The target was proteasome assembly chaperone 3.

Target sequence: MESSVQHFPVTHKECSVVIKGNKTDMVISGYDDHFLVIATQIGSMGTILHARFSMMYSAFVARKDESLSIHPTFNVSVIFGKRDEPMLVACARQLIEHISTSGSSKPLVLSLGLQDHSSETLRGVVSAVTANRVW

Starting nanobody, numbered sequentially rather than by an antibody scheme: EVQLVESGGGVVQPGGSLRLSCAASGFTFSDYYMSWVRQAPGKGPEWVSWINLDGSAKFYADSVKGRFTISRDNSKNTLYLQMNSLRPEDTALYYCATDDGDTGRLDSSSQGTLVTVSS

All structures and outcomes described here came from computational prediction and assessment of the interface, not from measurement.

The first variant carried Y33W, in the binder's CDR1 loop, and ranked worse than the starting design, which remained the incumbent. The tyrosine had rested against R93 and E97 on a target helix and hydrogen-bonded to E97. Tryptophan is bulkier and lacks the hydroxyl, either of which may have mattered, but the variant could not be placed reliably on the target.

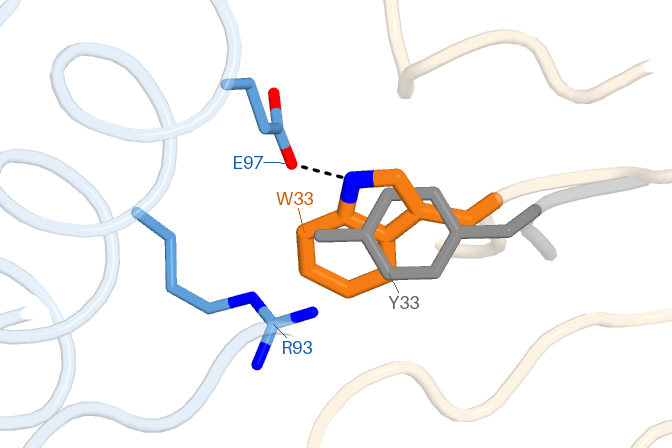
Y33W beside target R93 and E97, with the old side chain in gray, the new one in orange and target residues in blue. The close-ups each come from a single predicted structure, whose polar contacts are dashed; the text counts only contacts that most of the models share.

With N52F in CDR2 and G104A in CDR3, computed binding went down sharply. Binder N52 had hydrogen-bonded to target E97, which a phenyl ring cannot do, while G104 had only grazed target S58, A59 and H71. No dependable binding geometry emerged, and the loss could not be assigned to either change.

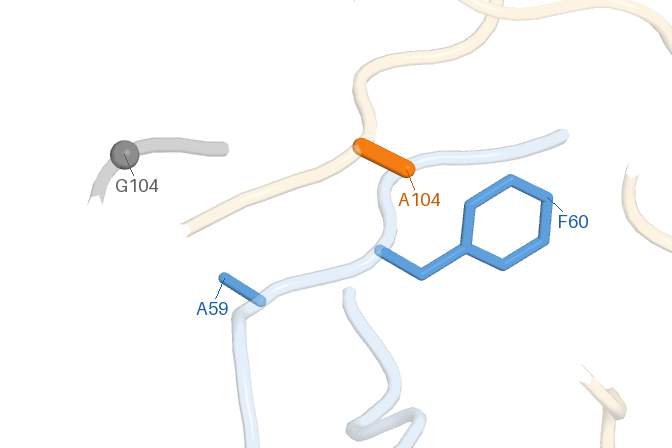
G104A near target A59 and F60, with the variant laid onto the earlier design's pose.

The CDR3 pair D99T and D107M ranked far worse than the incumbent. These aspartates had made only marginal contact with target H71 and V61, respectively, and the variant's placement was uncertain, so the contacts did not explain the drop.

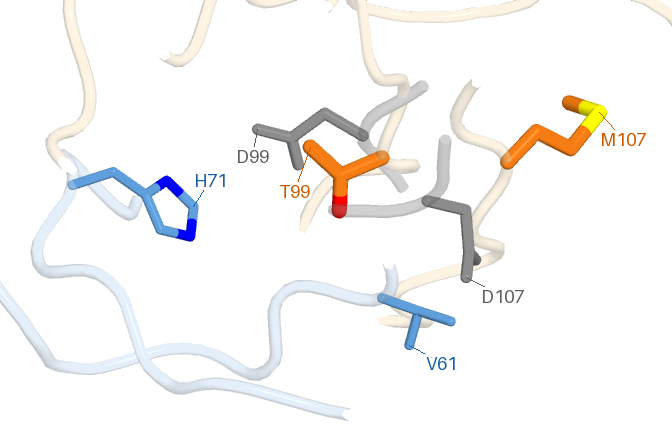
D99T and D107M near target V61 and H71, superimposed on the earlier pose.

Combining K58L with D99G was predicted to destabilize the complex severely. Binder K58 had just brushed target T101, and again no reliable arrangement was found. Both variants lacking D99 had now fared badly, hinting that it supported the shape of CDR3, although neither changed it alone.

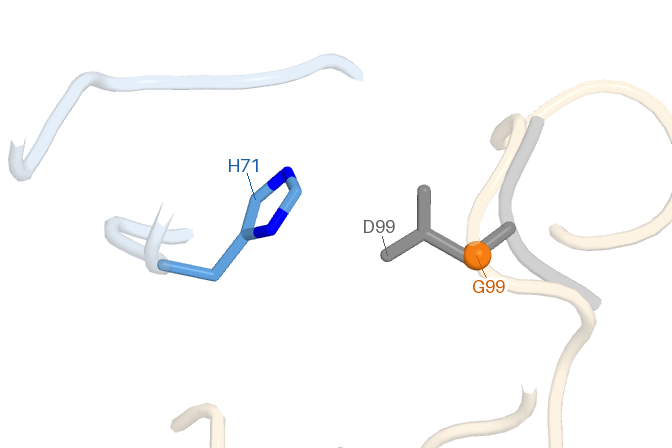
D99G near target H71, overlaid on the earlier pose.

G101Y, in CDR3, left computed binding essentially unchanged and was not retained. The glycine's backbone hydrogen bond to target R93 gave way to tyrosine packing against that residue, while binder Y33 lost its own contact with R93. The gain and losses may have cancelled.

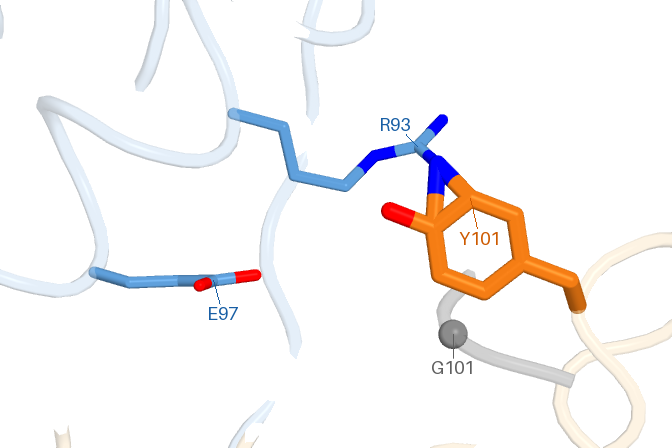
G101Y with target R93 and E97.

Further along CDR3, L106Q ranked about the same as the incumbent, which stayed in place. Glutamine, like leucine, formed main-chain hydrogen bonds with the backbone of target A59 and V61 and lay against F60 and H71. Such pairing with a target strand does not require a particular side chain, which probably accounted for the tolerance.

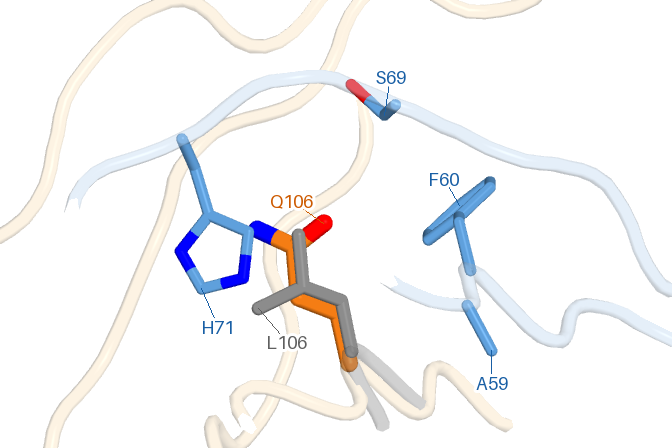
L106Q among target A59, F60, S69 and H71.

Y33R made predicted binding stronger, and this variant became the incumbent. Arginine preserved the packing against target R93 and E97 and replaced the hydrogen bond to E97 with a salt bridge. Its flexible, positively charged side chain apparently suited this glutamate better than tyrosine or tryptophan did.

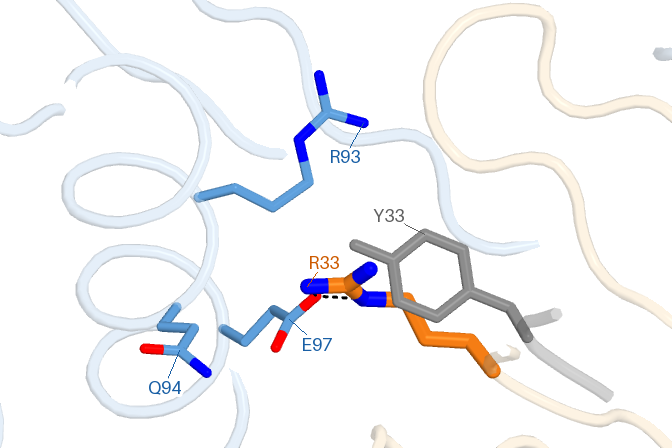
Y33R facing target R93, Q94 and E97.

The reversion R33Y, together with D107E, ranked worse. The salt bridge to target E97 became a hydrogen bond again, and position 33 no longer lay against target R93. Either acid at position 107 merely skimmed target V61, making the reversion the likelier cause.

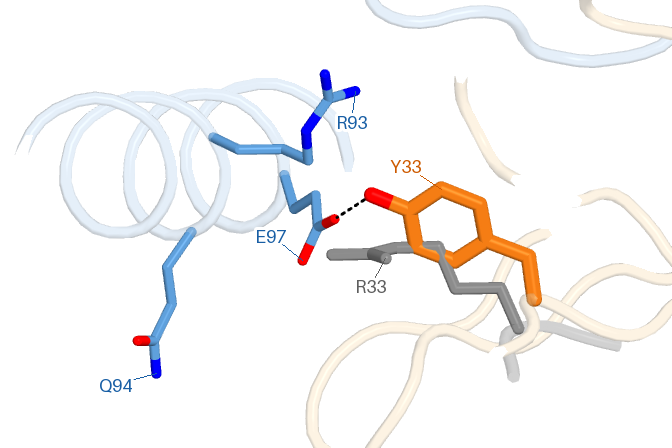
R33Y beside target R93, Q94 and E97.

When R33Y was paired with D102F, computed binding went down. Tyrosine again offered target E97 a hydrogen bond in place of a salt bridge, and phenylalanine replaced the salt bridge between binder D102 and target R93 with packing. Charge pairing with this helix appeared useful, but the separate effect of D102F was not established.

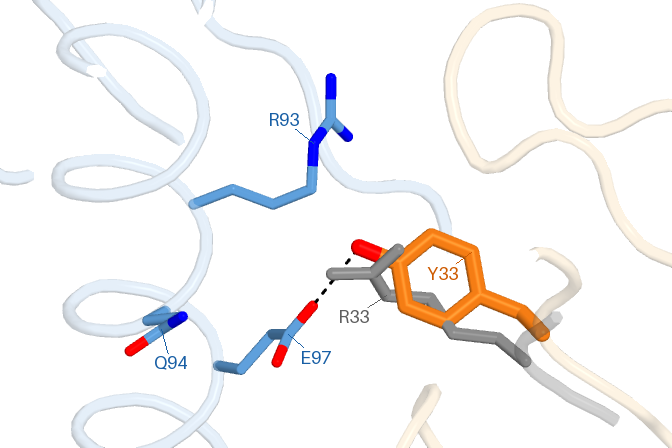
The R33Y change with target R93, Q94 and E97.

Introducing two lysines, G101K and S108K, made predicted binding much weaker. The backbone of binder G101 had bonded to target R93, while S108 had paired with the backbone of target V61 and nestled against F60 and A62. Repulsion between K101 and target R93 was plausible, as was disturbed strand pairing, but the modelled complex was too uncertain to tell.

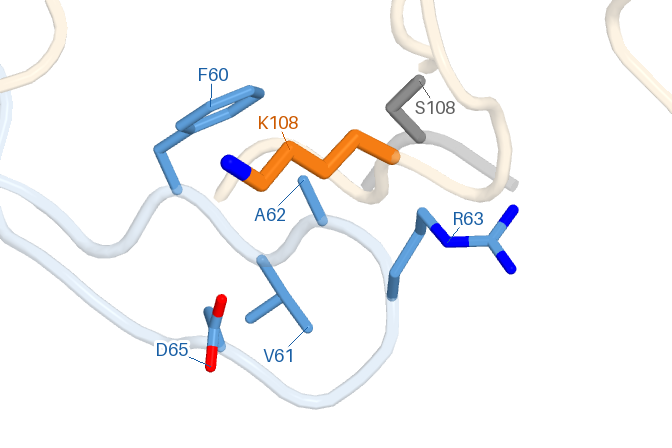
S108K near target F60, V61, A62, R63 and D65, superimposed on the earlier pose.

L53F in CDR2 and R105I in CDR3 were together predicted to stabilize the complex greatly, and both joined R33 in the incumbent. Binder position 53 had only glancing contact with target Q94 before and after. At position 105, a hydrogen bond involving the backbone, made with target S58, was exchanged for packing against target V61, a natural partner for a branched hydrophobic residue.

Elsewhere, binder Q39 gained a hydrogen bond to target D65, and binder P45 settled against target A62 and D65. Binder F59, Y95 and G104 lost interactions with target P72, F60 and H71, respectively. This suggested a broader adjustment of the interface, for which neither change could take sole credit.

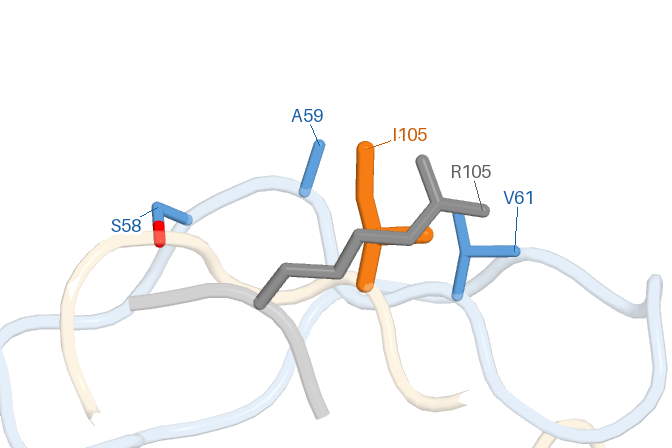
R105I alongside target S58, A59 and V61.

With S56I and D107E, computed binding went up, and both were carried forward. In CDR2, isoleucine traded the serine's hydrogen bond to target H98 for packing against it. Nearby, binder F53 now rested on target Q94, and binder D54 hydrogen-bonded to target Q94 and H98, although binder S110 lost a backbone hydrogen bond to target R63. Position 107 made no consistent contact with the target in either form, so a closer fit of CDR2 to the helix was the likelier explanation, though S56I was not tested alone.

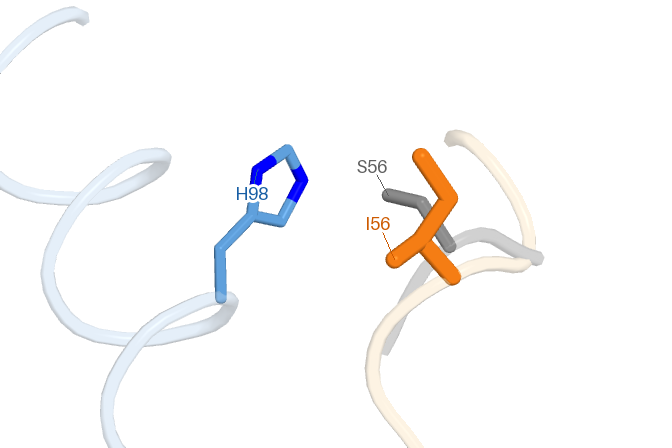
S56I next to target H98.

G101M ranked far worse than this incumbent. By this stage the glycine formed a main-chain hydrogen bond with the backbone of target F74. Methionine lost that bond and lay against target H71 and P72, while binder D99 and W50 lost their respective packing on those residues. Binder F59 also gave up target M55 and gained P72. Since tyrosine had been tolerated at position 101 in the starting design, glycine may have become important only once the loop paired with F74.

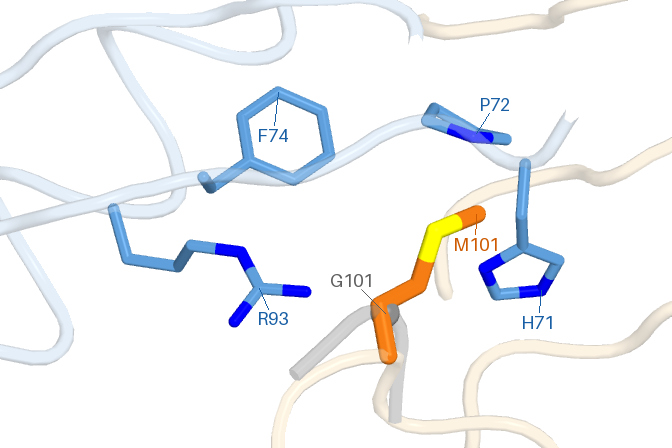
G101M among target H71, P72, F74 and R93.

The double reversion R33Y and F53L made predicted binding far weaker. Tyrosine gave up the salt bridge to target E97, and the smaller leucine did not maintain the phenylalanine's contact with target Q94. In the binder framework, P45 lost packing on target D65 and a backbone hydrogen bond to S67, and W47 came away from target F60.

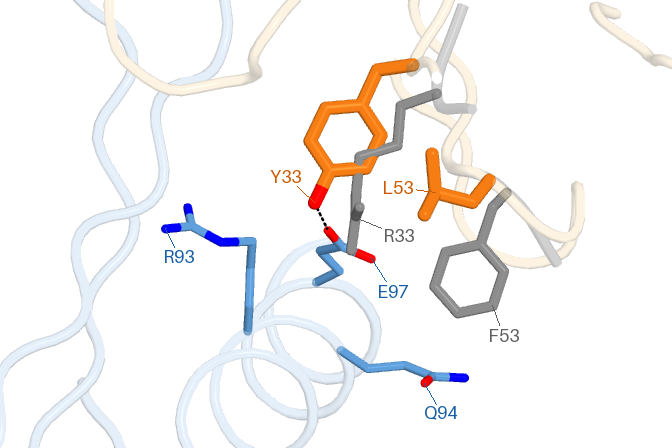
R33Y and F53L with target R93, Q94 and E97.

R33Y alone was predicted to destabilize the complex strongly. Although it removed a positive charge from the vicinity of target R93, it also reduced the salt bridge with E97 to a hydrogen bond. Binder Q39 lost its bond to target D65, and binder P45 its packing on target A62 and D65. The attraction to E97 thus seemed to outweigh any repulsion from R93, and a large decline did not require F53L.

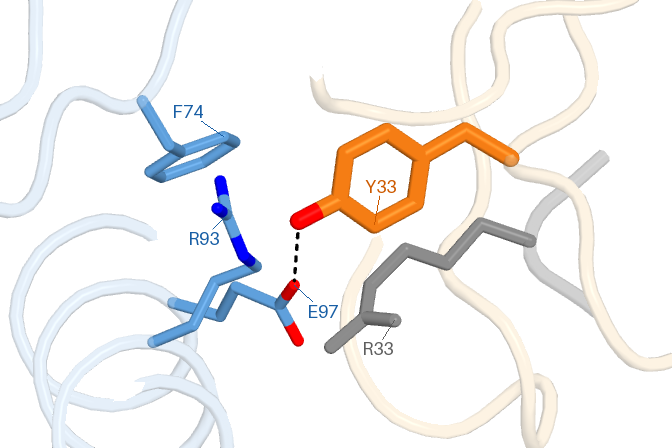
R33Y near target F74, R93 and E97.

The best design overall carried Y33R, L53F, S56I, R105I and D107E. It ranked far better than the starting nanobody, and its interface was predicted with confidence.

Final sequence: EVQLVESGGGVVQPGGSLRLSCAASGFTFSDYRMSWVRQAPGKGPEWVSWINFDGIAKFYADSVKGRFTISRDNSKNTLYLQMNSLRPEDTALYYCATDDGDTGILESSSQGTLVTVSS

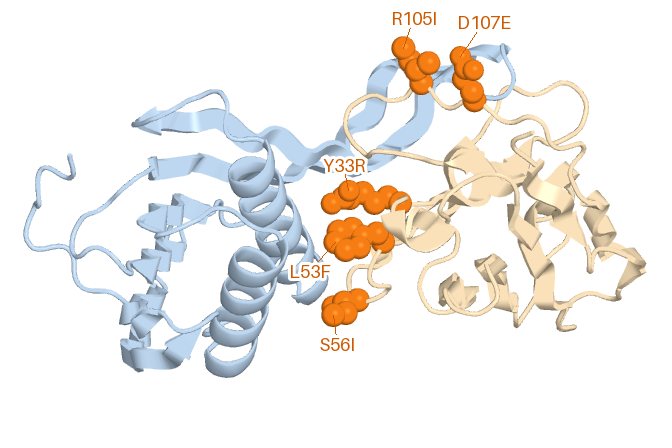
The whole final complex, with the target in pale blue, the binder in pale orange and side chains that differ from the start as orange spheres.

Along the target helix, the predictions favored arginine at binder position 33 to pair with target E97, with binder N52 supplying a further hydrogen bond. They also favored a CDR2 that presented hydrophobic F53 and I56 to target Q94 and H98, with binder D54 bonding to both. On the target strands, the preferred design placed hydrophobic I105 against target V61 and used the backbones of G101, G104 and L106 to pair with target F74 and V61. Binder V37, P45, W47, W50, F59 and Y95 supplied broad nonpolar and aromatic packing but were never varied, and the gains at positions 53, 56 and 105 came only from paired changes.

The predictions disfavored tyrosine or tryptophan at position 33, and methionine at position 101 once the glycine there had paired with the target backbone. Less directly, they argued against replacing N52 or D99, or placing lysines at positions 101 and 108 together.